Researcher: The target is thioredoxin from Clostridiaceae: MLEVNGLNFDKEVLGEGKLVVADFWASWCNPCKMLMSILSEVSEEMGEKVKFVKINVEDNPQLAQKFNVKNLPTLMVFNEGELKDMMVGFKPKPQVKSFVQKNL

The starting nanobody, numbered sequentially, is: EVQLLESGGGLVQPGGSLRLSCAASGRTSSSYAVGWFRQAPGKGREFVATISGSGGSTYYGDSVKGRFTISRDNSKNTAYLQMNSLRAEDTAVYYCAAGEDDDDYVFIPATSDYWGQGTQVTVSS

The two are predicted to dock like this:
């Protein structure tokens, strides 16, 4: 998954034409690591329709504050530069796929 | 509602230890997660530690892992931050915050809208 920061967020997330799923995470967050494994699988299955990126909140506190990220992990869905949907916390793969698919 | 009060700050030499307390008053529940963040002069809020409502899960920022320990005593509605091996860069105002407790996510105290007045920790030779 592409790592996004304050320098490339506008290009990689807001400037992307297809649906973007952004994963807000931290290295000390065990549920984040579990979700990241699931997102790797979902990305392989849906990568032509959906762009998956990750945003480290320790490295990018301004982005985390801008989007009011209070809990980790948090998935945000962007479409044509607009925040469309959000999912907070770890979920099993079927729920993650359903969450992404409902936004297509 | 719930009010949070930090205490235990002070002046300490490098290598020293302090224990901070975060006491909750008013209506309290063991389901609330409690966390600490700190803010040094001219810097943003930095995550320090978070503990689940049950006390079963703890998380630490990379800069303090191995030196600080978060704990709680739910019978006293109090969380503690044991700070060991203190360094000059640990100098900051330390704040506690409360948030939702869940097995599926980790509370980030630095983005909370509800936090205490803070307690000053100064590490100076």
């Amino acid at each position: 998954m592409l790592e996004v920061n304050g320098l490339n967020f506008d290009k990689e997330v807001l400037g992307e034409g297809k649906l973007v799923v952004a994963d807000f995470w931290a290295s000390w967050c065990n549920p984040c690591k579990m979700l990241m494994s699931i997102l790797s699988e979902v990305s392989e299955e849906m990568g032509e329709k959906v762009k998956f990126v990750k945003i480290n909140v320790e490295d990018n506190p301004q982005l985390a504050q801008k989007f009011n990220v209070k809990n980790l992990p948090t998935l945000m869905v962007f479409n044509e530069g607009e925040l469309k949907d959000m999912m907070v916390g770890f979920k099993p793969k079927p729920q993650v796929k359903s969450f992404v698919q409902k936004n297509l | 509602e719930v009010q949070l009060l930090e205490s235990g700050g002070g002046l300490v030499q490098p290598g020293g230890s302090l224990r901070l307390s975060c006491a909750a008053s008013g209506r309290t529940s063991s389901s609330y997660a409690v966390g600490w963040f700190r803010q040094a002069p001219g810097k943003g809020r930095e995550f320090v530690a978070t503990i689940s409502g049950s006390g079963g899960s703890t998380y630490y920022g990379d800069s303090v892992k191995g030196r600080f320990t978060i704990s709680r005593d739910n019978s006293k509605n109090t969380a503690y931050l044991q700070m060991n091996s203190l360094r000059a860069e640990d100098t900051a105002v330390y704040y506690c915050a409360a948030g939702e407790d869940d097995d599926d996510y980790v509370f980030i105290p630095a983005t909370s809208d509800y936090w205490g007045q803070g307690t000053q920790v100064t590490v100076s030779s």

Modeller: All structures and binding effects here are computed, not measured.

Researcher: What does D104W/T111D do in the binder's CDR3?

Modeller: Predicted affinity falls, and the variant has no reliable docking position. Originally, D104 makes a backbone hydrogen bond with target F90, and T111 bonds to the backbone of target V69. Either the added bulk or the relocated charge could be responsible.

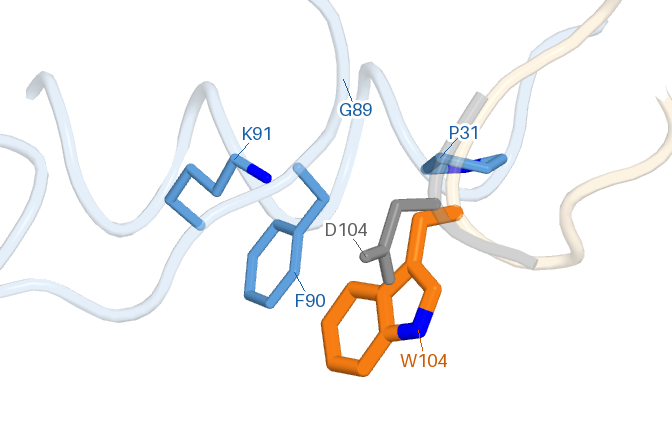
D104W beside target P31, G89, F90 and K91, with the old side chain gray, the new one orange and target residues blue. In every panel, a dashed line is a polar contact in that particular model; the discussion ignores those that don't recur across predictions.

Researcher: And V106E, in the same loop?

Modeller: It lowers predicted affinity, leaving the binding mode uncertain. V106 rests against target W28, C29 and P31 while pairing its backbone with L72. A charge is probably costly to bury on that largely nonpolar patch.

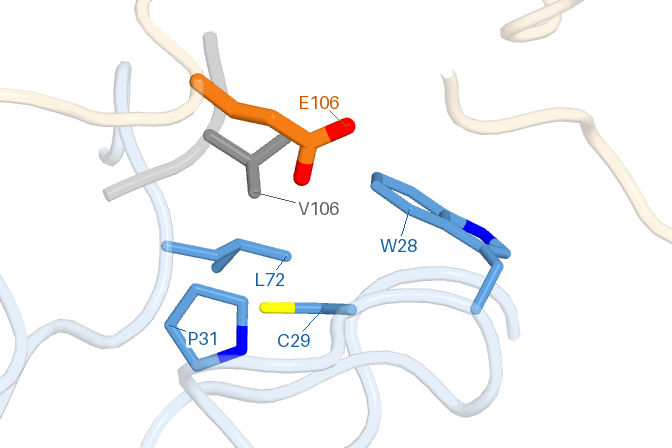
V106E overlaid on the earlier pose, with target W28, C29, P31 and L72.

Researcher: What about T111A?

Modeller: Predicted affinity rises sharply, making this the template. The hydrogen bond to target V69 goes, and alanine sits against target K70 instead. Binder Y59 gains contact with target N30, while binder I108 leaves N71. A smaller side chain may let the loop settle more comfortably, outweighing the lost bond.

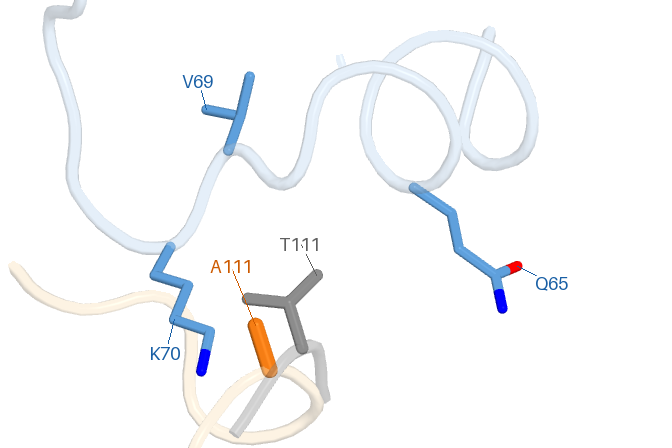
T111A with target Q65, V69 and K70.

Researcher: How does Y59H/F107E compare, spanning CDR2 and CDR3?

Modeller: Predicted affinity drops below the template's. Y59 lies against target W28 and N30, whereas histidine hydrogen-bonds to target E58. Position 107 only grazes the target with either residue. Binder T50 and S57 reach W28, but framework F47 loses it, and binder D62 loses its bond to target S27. The rearrangement can't be assigned to one swap.

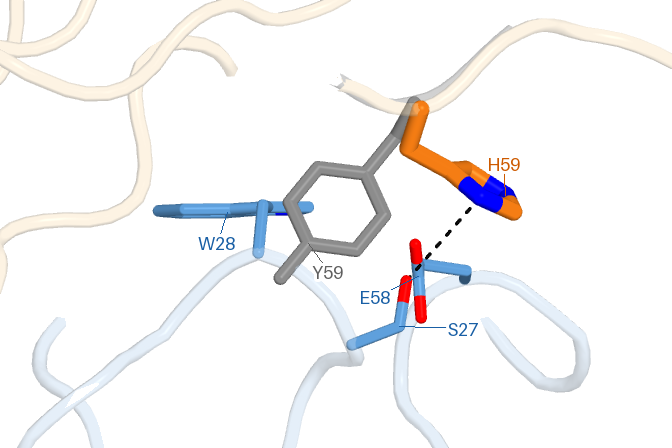
Y59H with target S27, W28 and E58, the old binder overlaid on the new pose.

Researcher: What happens with F107I?

Modeller: Predicted affinity falls steeply, and no dependable pose emerges. F107 only brushes target W28, K70 and N71, so its contacts don't explain this.

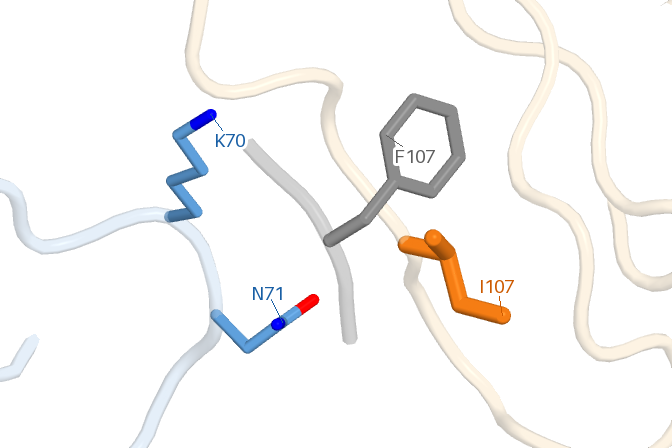
F107I overlaid on the earlier pose, near target K70 and N71.

Researcher: And F107H, which keeps a ring?

Modeller: That also brings a large fall in predicted affinity and an uncertain pose. Phenylalanine may support the loop's shape in a way that a smaller, polar ring cannot.

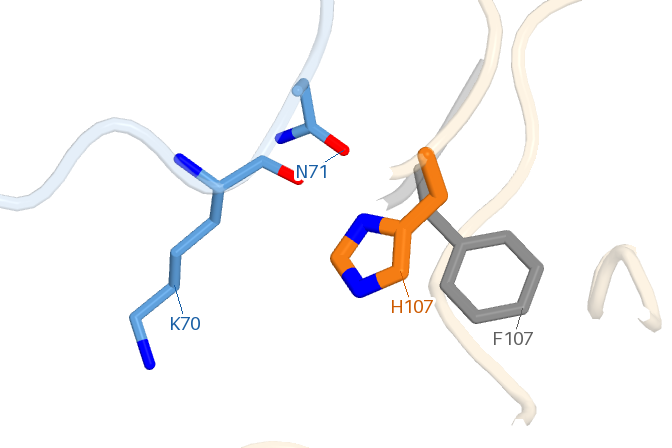
F107H near target K70 and N71.

Researcher: What does A111V give?

Modeller: Lower predicted affinity. Valine touches target V69 as well as K70, but the extra contact doesn't help. Like the original threonine, it branches close to the backbone, which may crowd this spot.

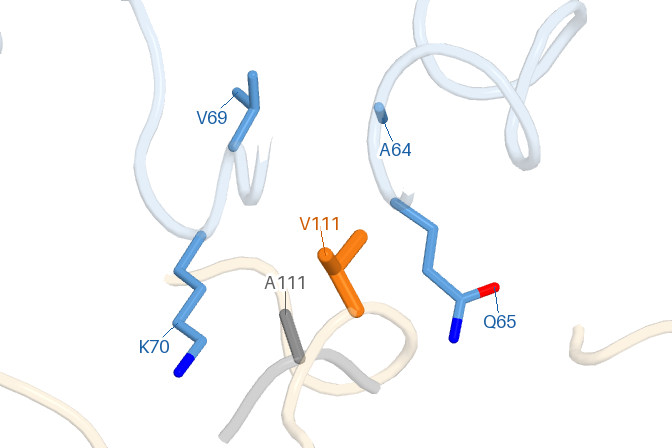
A111V with target A64, Q65, V69 and K70.

Researcher: How about D101T/I108Y, both in CDR3?

Modeller: Predicted affinity rises, and the pair enters the template. Isoleucine at 108 contacts target V69, K70 and L72. Tyrosine keeps L72 and the backbone bond to K70, lies against W28 and V57, and hydrogen-bonds to E58 and the V57 backbone. Binder A111 shifts from K70 to V69, and framework R45 and F47 meet target Q65 and E58, respectively, though binder D62 releases S27.

Position 101 has no lasting target contact either way. Tyrosine's ring and hydroxyl offer a plausible explanation, but no variant separates the two swaps.

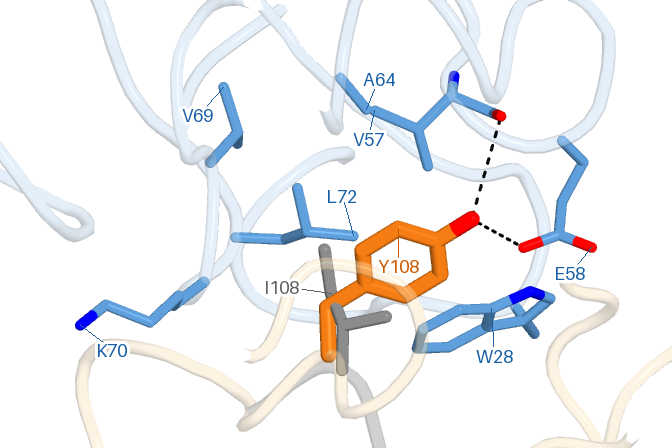
I108Y with target W28, V57, E58, A64, V69, K70 and L72.

Researcher: On that template, what about restoring threonine with A111T?

Modeller: There is a large drop in predicted affinity. Threonine meets target Q65 rather than V69. The two new framework contacts disappear, as does the backbone bond from binder D104 to target F90. Gains elsewhere, including a bond from binder T101 to target N71, don't compensate. Again, the position seems to need a small residue.

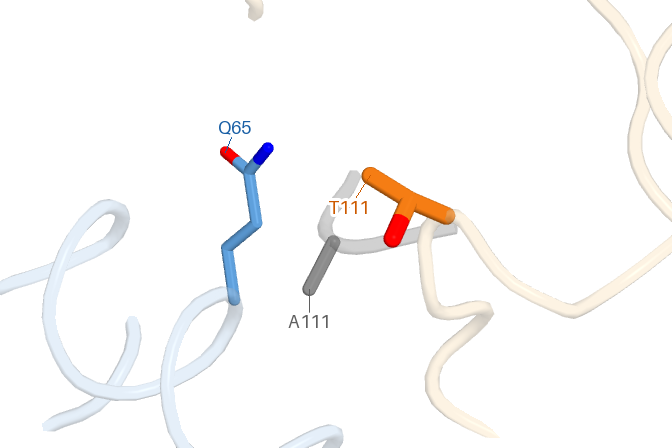
A111T with target Q65, the old binder overlaid on the new pose.

Researcher: What does F107S do?

Modeller: Predicted affinity plunges, with no convincing placement of the binder. F107 merely skims target K70 and N71 here, so serine's cost may lie within the loop itself.

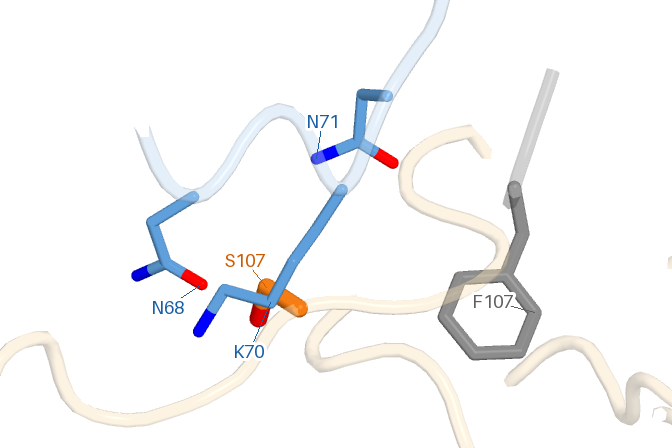
F107S overlaid on the earlier pose, near target N68, K70 and N71.

Researcher: And two serines, D104S/V106S?

Modeller: Together they cut predicted affinity heavily and leave the pose unresolved. The original residues make backbone bonds to target F90 and L72. Serine could do that in principle, but offers little to replace valine's nonpolar contact with W28, C29 and P31. Each swap's share is unknown.

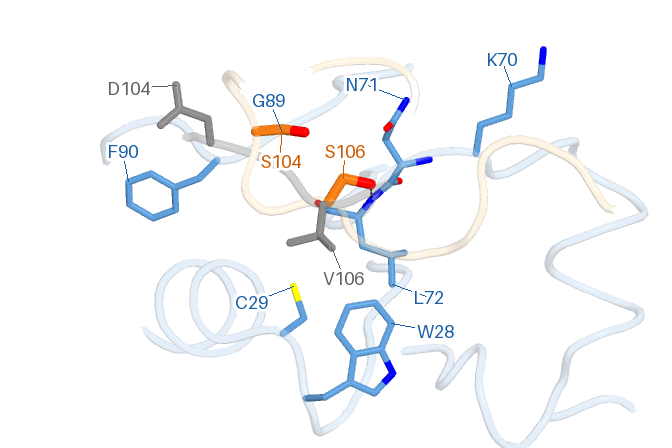
D104S/V106S with target W28, C29, K70, N71, L72, G89 and F90.

Researcher: What about F107L/S112A?

Modeller: Predicted affinity falls a long way, and the docking is unreliable. Both original CDR3 residues make only glancing contact near target K70. The result resembles other replacements of F107, but S112A may contribute.

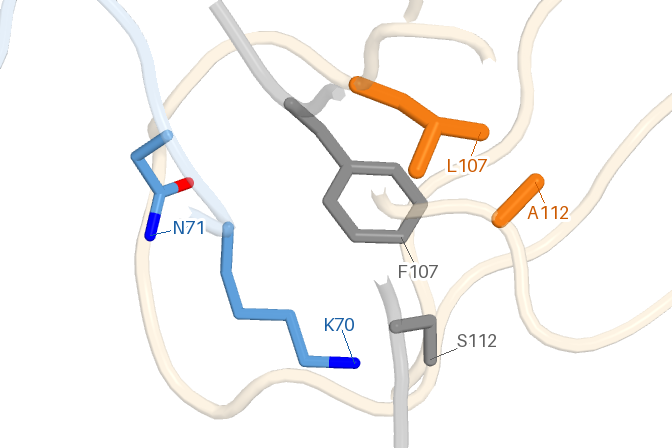
F107L/S112A near target K70 and N71.

Researcher: And S112I alone?

Modeller: It too gives much lower predicted affinity and no settled pose. Serine's faint contact with target K70 doesn't account for that. Perhaps the loop can't accommodate a bulky, nonpolar residue here.

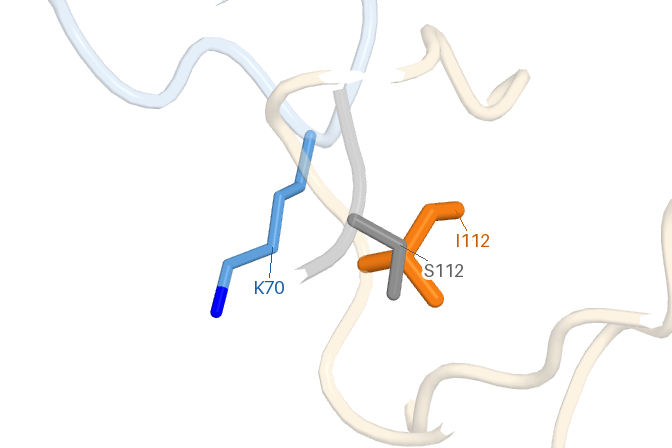
S112I overlaid on the earlier pose, near target K70.

Researcher: How does V106Y fare?

Modeller: The fall in predicted affinity is large, with no trustworthy pose. Tyrosine is probably too big for valine's place against target W28, C29 and P31. Alongside the glutamate and serine variants, this suggests a need for something compact and nonpolar.

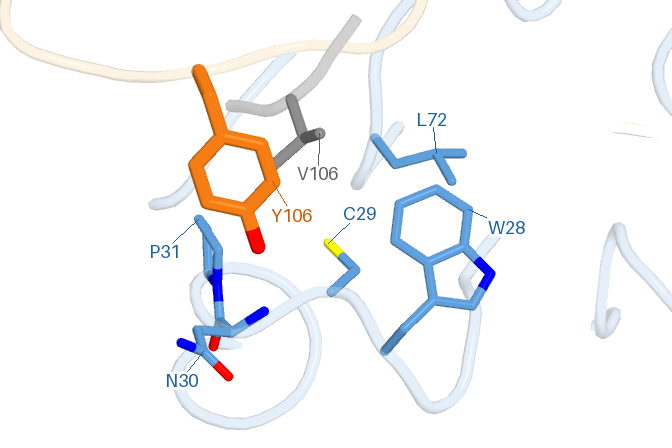
V106Y overlaid on the earlier pose, with target W28, C29, N30, P31 and L72.

Researcher: What about F107T?

Modeller: Predicted affinity drops sharply, and the binder's placement is again uncertain. The light contacts of F107 with target K70 and N71 offer no explanation, but threonine appears unable to fill its role.

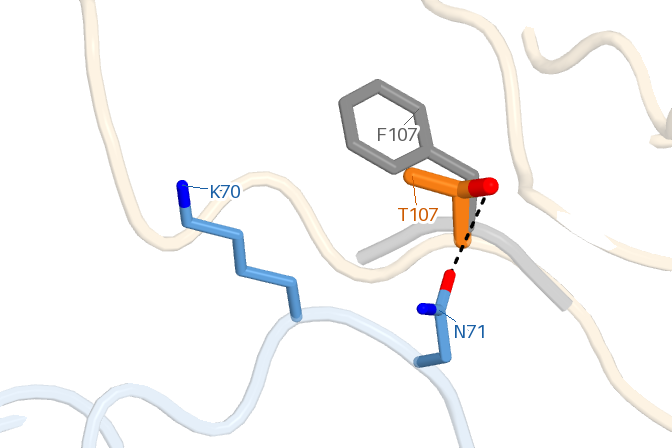
F107T near target K70 and N71.

Researcher: And D104N?

Modeller: This raises predicted affinity and joins the template. Asparagine keeps the backbone bond with target F90 and now also nestles against that residue. A neutral amide of similar size probably suits an aromatic neighbour better than aspartate's charge does.

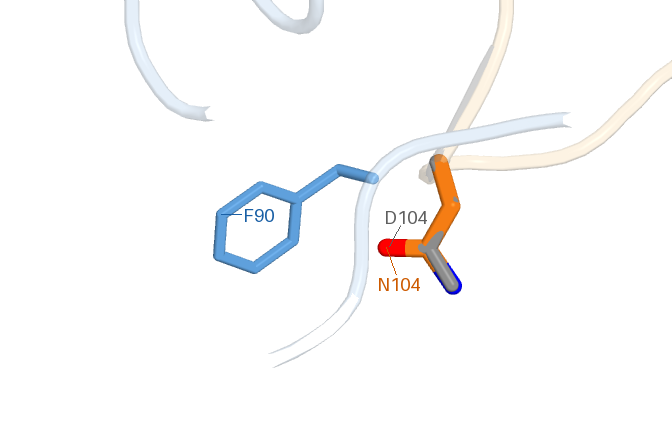
D104N beside target F90.

Researcher: Which design comes out best overall?

Modeller: The one carrying D101T/D104N/I108Y/T111A, with a confidently modelled interface and far higher predicted affinity than the start: EVQLLESGGGLVQPGGSLRLSCAASGRTSSSYAVGWFRQAPGKGREFVATISGSGGSTYYGDSVKGRFTISRDNSKNTAYLQMNSLRAEDTAVYYCAAGETDDNYVFYPAASDYWGQGTQVTVSS

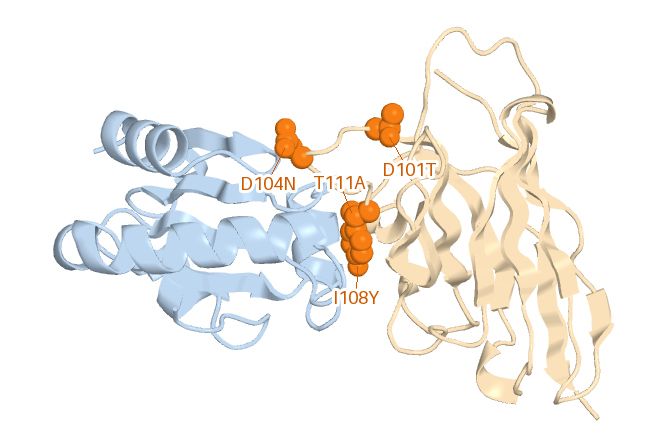
The final complex, with the target pale blue, the binder pale orange and changed side chains as orange spheres.

Researcher: So what does this target want from a binder?

Modeller: The predictions favor a CDR3 whose backbone pairs with target F90, L72 and K70 through binder positions 104, 106 and 108. They favor neutral asparagine at 104, compact valine at 106 and little bulk at 111, where alanine meets target V69. Tyrosine at 108, seen only together with T101, combines nonpolar contact with a hydrogen bond to target E58. Binder Y105 covers target N71, V88 and G89, while binder F47, Y59, V106 and Y108 gather around target W28.

The predictions argue against charge or a large ring at 106, branched residues at 111 and isoleucine at 112. They also favor keeping F107: although it makes little target contact, every variant replacing it has lower predicted affinity.